# Reading a minibinder's interface with a cotton repeat protein

The surface this minibinder covers is a set of neighbouring helices and their connecting loops, where nonpolar side chains lie among lysines, arginines and a few aspartates. It belongs to a protein from Gossypium (cotton), annotated as a pentacotripeptide-repeat region of PRORP domain-containing protein.

Target sequence: MKALNLAPTIVTYNTLISGYSQVGKSEMSNRLYEDMLKNGVKADILTYNALILGLCKEGKTKKAAYLVKELDKDNLVPNASTFSALISGQCVRKNSDRAFQLYKTMIRSGFHPNENTYGMLISTLCKNEDFDGAVQVLNDMMIDQWFPTLVLCLSCTRGSANVLKINWQ

The starting binder, 84 residues long: MEEEMEEVFESMKEEIKTANNEELDEMLKKVFRVVRKLMRRELRKKGKSKKGRMKIRKEAHLLEIRFGFKVLLFHADHDDNDND

A model of the two together, with the target as the first chain:
Amino acid sequence: MKALNLAPTIVTYNTLISGYSQVGKSEMSNRLYEDMLKNGVKADILTYNALILGLCKEGKTKKAAYLVKELDKDNLVPNASTFSALISGQCVRKNSDRAFQLYKTMIRSGFHPNENTYGMLISTLCKNEDFDGAVQVLNDMMIDQWFPTLVLCLSCTRGSANVLKINWQ
Amino acid sequence: MEEEMEEVFESMKEEIKTANNEELDEMLKKVFRVVRKLMRRELRKKGKSKKGRMKIRKEAHLLEIRFGFKVLLFHADHDDNDND
């Protein structure tokens, strides 16, 4: 006998998963994710990003990486939120080298970190005495925040993308 | 373009396992470089319309992201010093 089913929607699951991830209860978020799959509700990019962020706040970066593989199996594509969560996880673990590689891949993929992600990464690189990496990230942040409009204006008149790199030095 | 990128990744697997930071960065640069080369080839062959060119660029962009992550995750799986 099939029960009258008012099963939770994807919005319900995503809201609960995000809530538990925010308060650092990634085990509860994972149980909800498993229940979501058991009930035939397909995870989306918001689901994975919430799960990944929750794990990363607890420093569980290997489990977060596993979820990126699941995201790929579902034919979803990581976005800026995915990169930012993973970078923060490596910063929590003080893994500045891996955080920096994720950052460079994020930039190469055409995504731009927010100010909080830039700050966390710079702080982590400085704490690990990678000052060359920290200066590189600081330079990128200044170009991203200060000169996008200037570059657009100069591009209209000159068409030189290298002005941003020159101005930073 | 995806099949060609799988071949590139398979050819890199053994080097990824033991890559240091500079070697890993060069492999990631190679991924993006190869995708852009394949994209330019596809644009010459099929890129006559605006819609066709935009589709090819979107496909290339998605491949850059997917294979960039594929390299990073494969490296992380084989790095015994990166434990949770």

All the structures and binding outcomes here come from computation, and none has been measured. The binder meets the target with its second helix, its third helix and a tail. Each mutant is compared with the baseline, meaning the best design up to that point. Target residues are always labelled as such, and all others belong to the binder.

## The two contact helices

The first mutant, L62E, replaces a third-helix leucine that rests against V77 in a target loop. Carrying L62E, the binder forms an interaction with the target that is predicted to be far stronger than that of the starting design.

The glutamate lies against the same target V77 and gains no salt bridge, so the contacts do not explain the improvement. L62E joins the baseline.

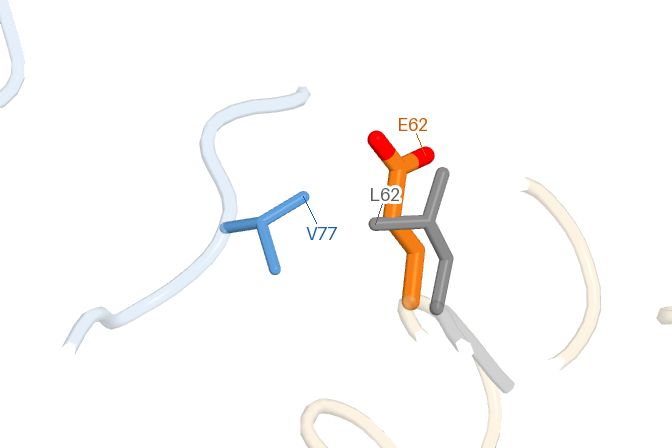
L62E beside target V77, with the old side chain in gray, the new one in orange and the target in blue. In every panel, a dashed line is a polar contact in that particular model; only those that persist from model to model count as bonds in the text.

N21T+I65Q alters both helices. N21, on the second, hydrogen-bonds to target D97 and has a backbone hydrogen bond with target Q101, while I65, on the third, nestles against target V77, P78 and F111. Assuming the binder acquires both substitutions, the complex is expected to be far less stable.

This mutant cannot be placed reliably on the target and is set aside. A polar amide probably suits the nonpolar patch around position 65 poorly, though the two substitutions are not tested separately.

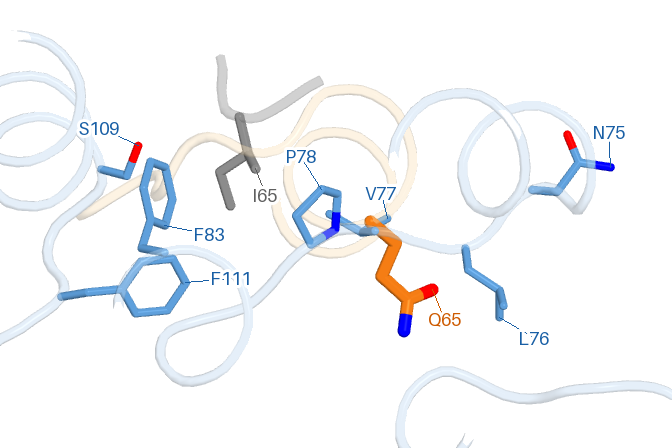
I65Q overlaid on the baseline's pose, near target V77, P78, F83 and F111.

In L28V+D77I, the original leucine only grazes target Q101, T105 and R108, and the aspartate forms a salt bridge with target K69. As long as this pair is included, the binder is predicted to outbind the baseline.

V28 settles against target T105, while I77 lies on target A65 and Y66 and makes a backbone hydrogen bond with target K62. Nearby contacts shift too: L72 now reaches target Q101, for example, and L24 leaves it. Covering nonpolar surface may be worth more than the lost salt bridge, but neither substitution can be credited alone. Both are carried forward.

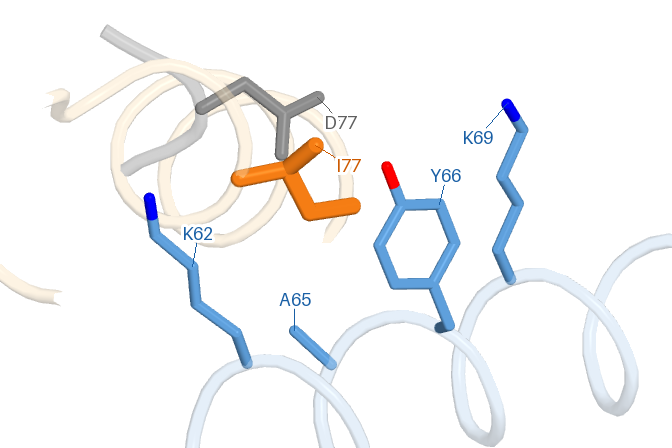
D77I with target K62, A65, Y66 and K69.

## The second helix and the tail

D25T+D84M replaces two aspartates. D25 forms salt bridges with target K104 and R108, and D84, at the tip of the tail, hydrogen-bonds to the backbone of target T61, K62 and K63. With this pair in place, the modelled binder appears to fall far short of the baseline.

T25 hydrogen-bonds to target Q101 and K104 but offers no charge. M84 merely brushes target G59 and R93, and D82 and N83 each lose a backbone hydrogen bond. Losing either carboxylate could account for the drop, and neither substitution is kept.

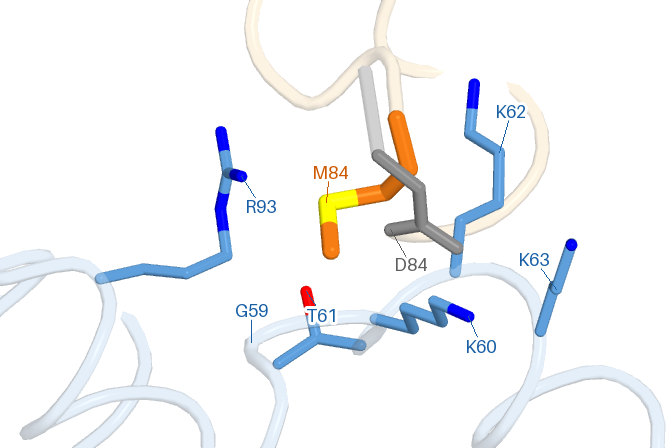
D84M beside target G59 through K63 and target R93.

D25W changes only the aspartate that pairs with target K104 and R108. Engineered into the baseline, it greatly loosens predicted binding.

The tryptophan leans on target K104 with both salt bridges gone, and V28 loses touch with target T105. A large ring seems a poor replacement for a negative charge beside two positive ones, so D25 stays.

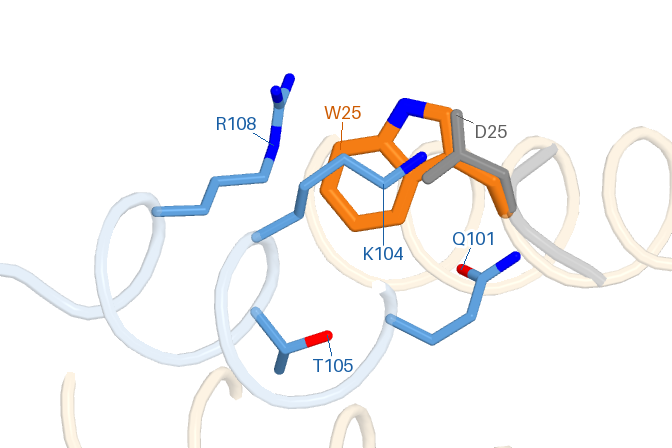
D25W among target Q101, K104, T105 and R108.

N83Q lengthens a tail residue that, in the current baseline, hydrogen-bonds to target K62 and has a backbone hydrogen bond with target R93. Carrying N83Q, the binder forms an interaction whose computed strength roughly matches the baseline's.

The glutamine keeps only the backbone bond, which suggests that the bond to target K62 contributes little. The baseline retains N83.

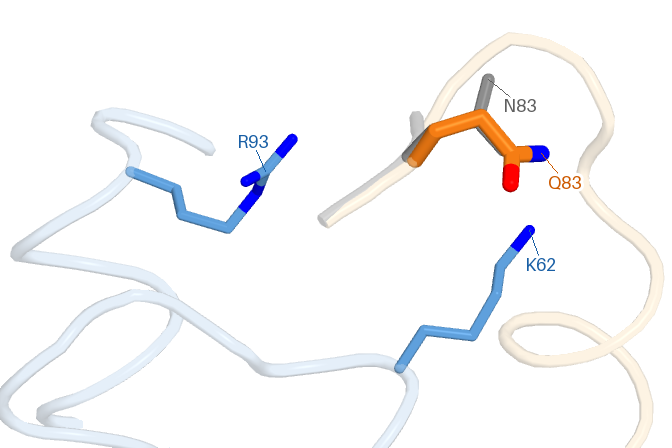
N83Q with target K62 and R93.

## Where the third helix meets the target's loops

I65V trims one carbon from the isoleucine that touches target V77, P78 and F111. Assuming the binder acquires I65V, the complex is predicted to be about as stable as before.

Valine reaches the same target residues. Like isoleucine, it is nonpolar and branches close to the backbone, which probably lets it do the same job. I65 remains in the baseline.

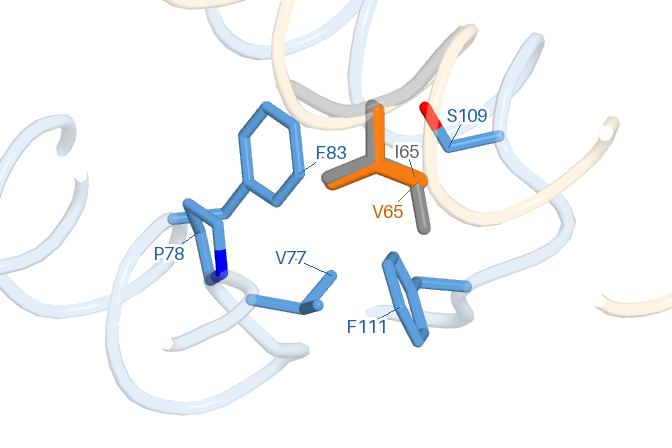
I65V facing target V77, P78 and F111.

I65F presents an aromatic ring to that same patch of target V77, P78 and F111. As long as I65F is included, the binder is expected to underperform the baseline by a wide margin.

No dependable bound arrangement emerges, so there are no new contacts to inspect. Since phenylalanine is also nonpolar, size or shape is the likely trouble, and the substitution is dropped.

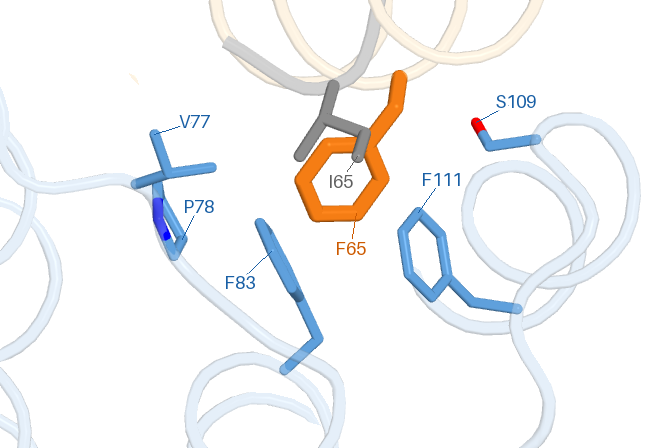
I65F with target V77, P78, F83, S109 and F111.

I65W exchanges the isoleucine on target V77, P78 and F111 for tryptophan. With I65W in place, the binder appears in the prediction to bind far more weakly than the baseline.

Its position on the target is again uncertain, and I65 stays. Taken together, the variants suggest a site with room for a compact aliphatic side chain but not for a rigid ring.

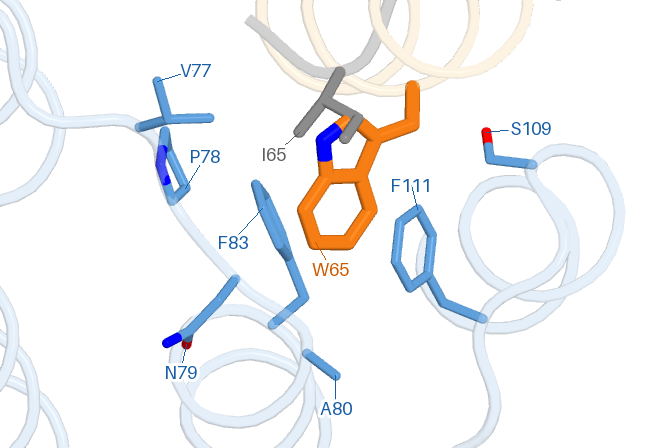
I65W near target V77, P78, N79, A80, F83 and F111.

Next door, R66L replaces an arginine that forms a salt bridge with target D72 and touches target V77. Engineered into the baseline, R66L is predicted to loosen binding sharply.

The leucine contacts target V77 and P78 but cannot pair with target D72. Farther away, I77 and N83 lose hydrogen bonds to target K62, while D84 gains contact with target T61. The charge pair probably matters more than the added nonpolar contact, and R66 is retained.

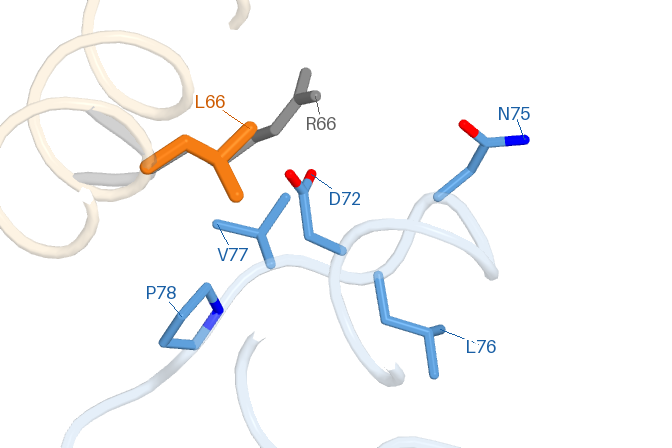
R66L beside target D72, V77 and P78.

## The start of the second helix

D25H puts histidine in place of the aspartate that bridges target K104 and R108. Carrying D25H, the binder forms a far weaker modelled interaction than the baseline does.

Histidine, usually uncharged at neutral pH, simply rests on target K104 and is not adopted. Threonine, tryptophan and histidine differ widely in size, yet all remove the negative charge and all appear in mutants predicted to be much weaker. That points to charge as the useful property here.

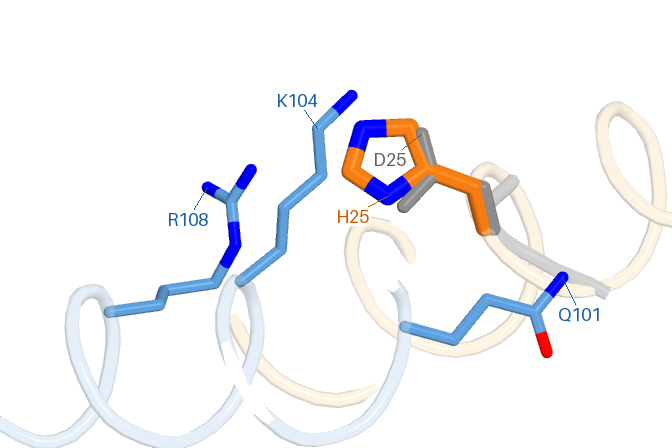
D25H with target Q101, K104 and R108.

N21P replaces the asparagine whose side chain hydrogen-bonds to target D97. Assuming the binder acquires N21P, the computed complex is about as stable as before.

Proline gives up that bond but still touches target D97, and the backbone bond with target Q101 survives. Proline is often tolerated in a helix's first turn, where the backbone NH it lacks is not needed, and that may apply here. The baseline keeps N21.

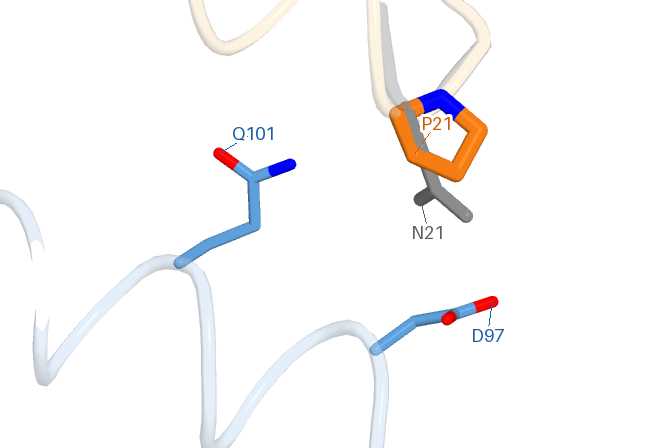
N21P next to target D97 and Q101.

## The middle of the interface

F32T+F69K replaces two phenylalanines. F32 lies against target T105, R108 and S109, and F69 against target P78, T82, F83 and L86. As long as both substitutions are included, the binder is predicted to trail far behind the baseline.

The mutant has no trustworthy placement on the target and is discarded. Putting a lysine's charge among largely nonpolar residues is probably costly, although losing the ring at position 32 may also contribute.

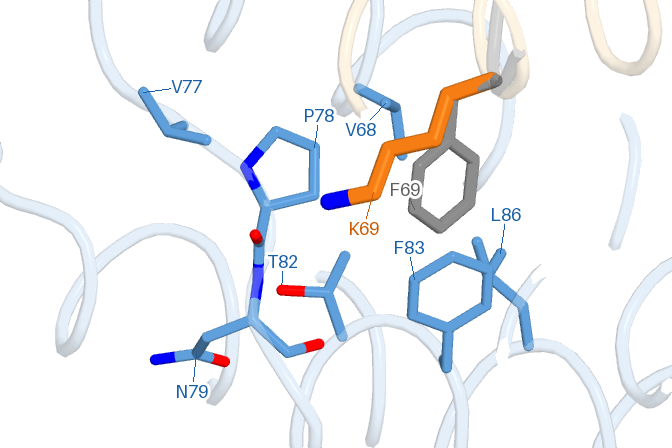
F69K overlaid on the baseline's pose, among target V68, P78, T82, F83 and L86.

F69L swaps the ring touching target P78, T82, F83 and L86 for a leucine. With F69L in place, the modelled binder appears to outbind the baseline.

Leucine keeps the contacts with target P78, F83 and L86, and nearby L73 now reaches target L86 as well. A smaller side chain that is still nonpolar may let the helix seat more comfortably. F69L becomes part of the baseline.

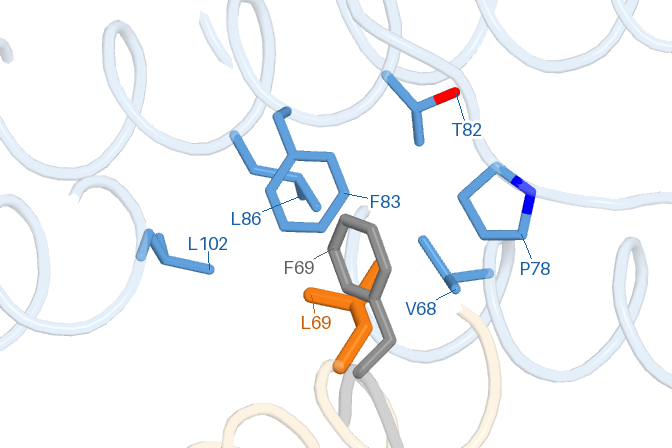
F69L with target P78, T82, F83 and L86.

L69F+L72P restores the phenylalanine where L69 meets target P78, F83 and L86, and replaces the leucine lying on target Q101, L102 and T105. Engineered into the baseline, the pair greatly loosens predicted binding.

How this mutant would sit on the target is unresolved, and it is not kept. Earlier baselines form well-defined complexes with F69, so the reversal probably explains only part of the loss. A proline within the third helix is likely to distort it while also removing the leucine's contacts.

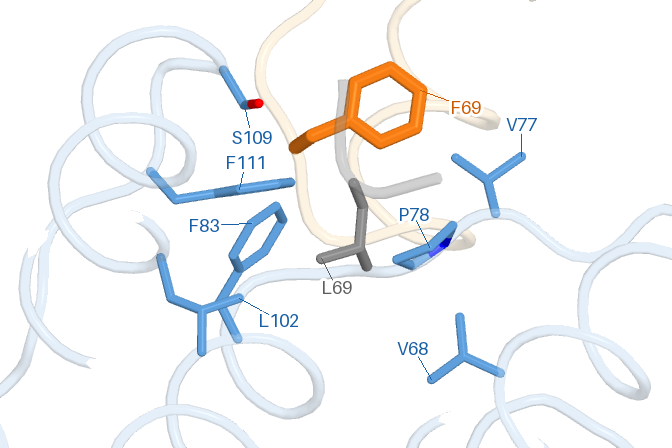
L69F overlaid on the baseline's pose, near target V68, P78, F83 and L102.

## Along the third helix toward the tail

E62Q+I77L changes the glutamate beside target V77 and the isoleucine on target A65 and Y66. Carrying both, the binder forms an interaction predicted to be about as strong as the baseline's.

Q62 still touches target V77, and L77 lies against target K62, A65 and Y66, though without the backbone hydrogen bond. Unless the two effects cancel, position 62 does not need a negative charge and position 77 accepts either aliphatic shape. The baseline is unchanged.

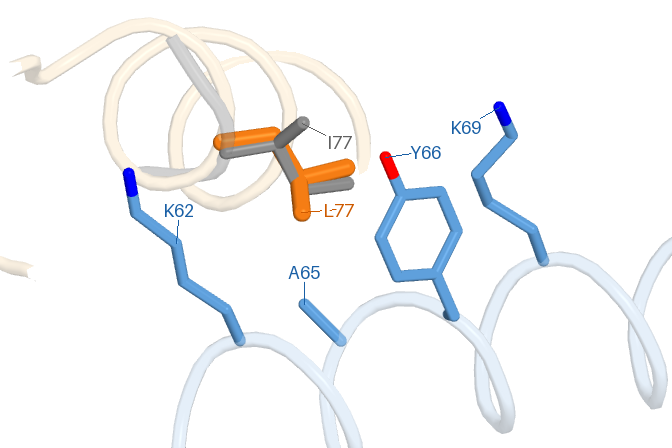
I77L with target K62, A65, Y66 and K69.

H75Y replaces a histidine that hydrogen-bonds to target R98. Assuming the binder acquires H75Y, the complex is expected to be roughly as stable as before.

The tyrosine rests against target R98 without that bond, and D82 gains packing contact with the arginine as A76 loses it. One kind of contact may be compensating for another. H75 stays.

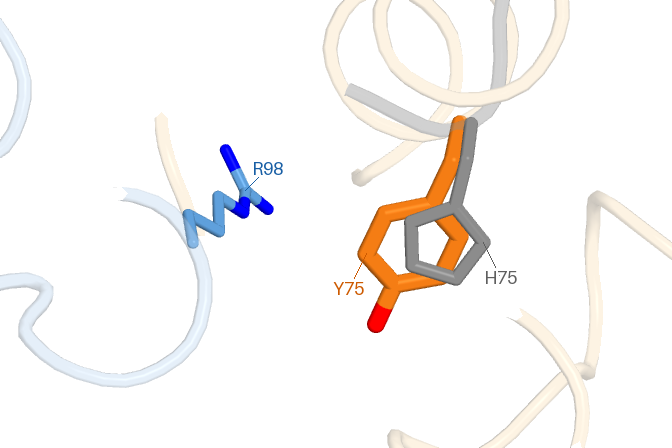
H75Y beside target R98.

V28A+I77F shrinks the valine on target T105 and enlarges the isoleucine on target A65 and Y66. With this pair in place, the binder appears in the prediction to underperform the baseline.

A28 scarcely reaches target T105 and R108, while F77 contacts target T61, K62 and A65 and leaves target Y66. Elsewhere, L73 parts from target L86, and H75 and D79 lose hydrogen bonds. Thinner packing at position 28, a ring that nudges the third helix, or both could be responsible. Neither substitution is carried forward.

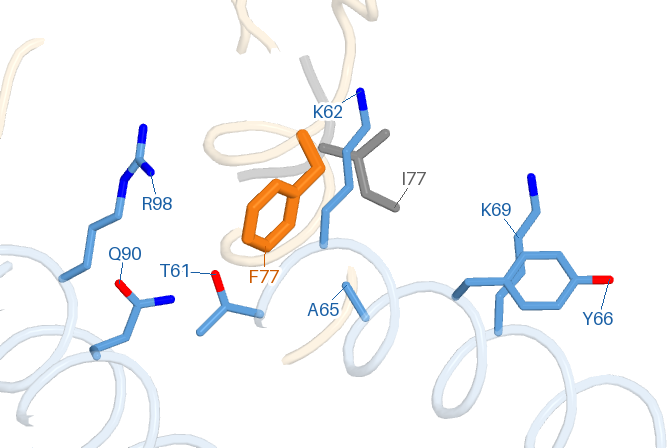
I77F among target T61, K62, A65, Y66 and R98.

## What this surface asks of a binder

The best design overall is L28V+L62E+F69L+D77I. It has a confidently modelled interface and is predicted to bind far more strongly than the start.

Its sequence: MEEEMEEVFESMKEEIKTANNEELDEMVKKVFRVVRKLMRRELRKKGKSKKGRMKIRKEAHELEIRFGLKVLLFHAIHDDNDND

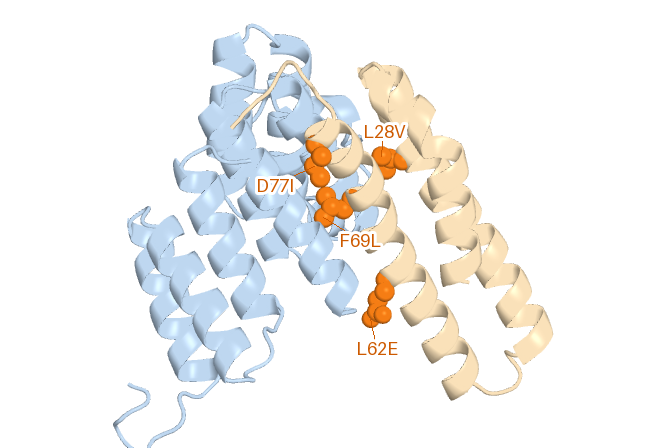
The whole final complex, with the target in pale blue, the binder in pale orange and the side chains that differ from the start as orange spheres.

The predictions favor a row of medium-sized aliphatic side chains on the third helix. That means isoleucine or valine at position 65 against target V77, P78 and F111, leucine at 69 against target P78, F83 and L86, and isoleucine or leucine at 77 against target A65 and Y66. V28, F32, L72 and L73 extend this packing, although their individual contributions are not isolated.

Around that row, the predictions favor complementary charges: aspartate at 25 for target K104 and R108, and arginine at 66 for target D72. Position 62 does much better with glutamate than with leucine, and glutamine also seems acceptable. The acidic tail pairs with target R93 and R98 and holds the target backbone around K62, so it is probably worth preserving. Positions 21, 75 and 83 each tolerate the substitution tried there alone.

The changes to avoid, as far as the predictions go, are aromatic rings at 65 and loss of the charge at 25 or 66. The paired substitutions also argue, less directly, against polar or charged side chains at 65 and 69 and against proline within the third helix.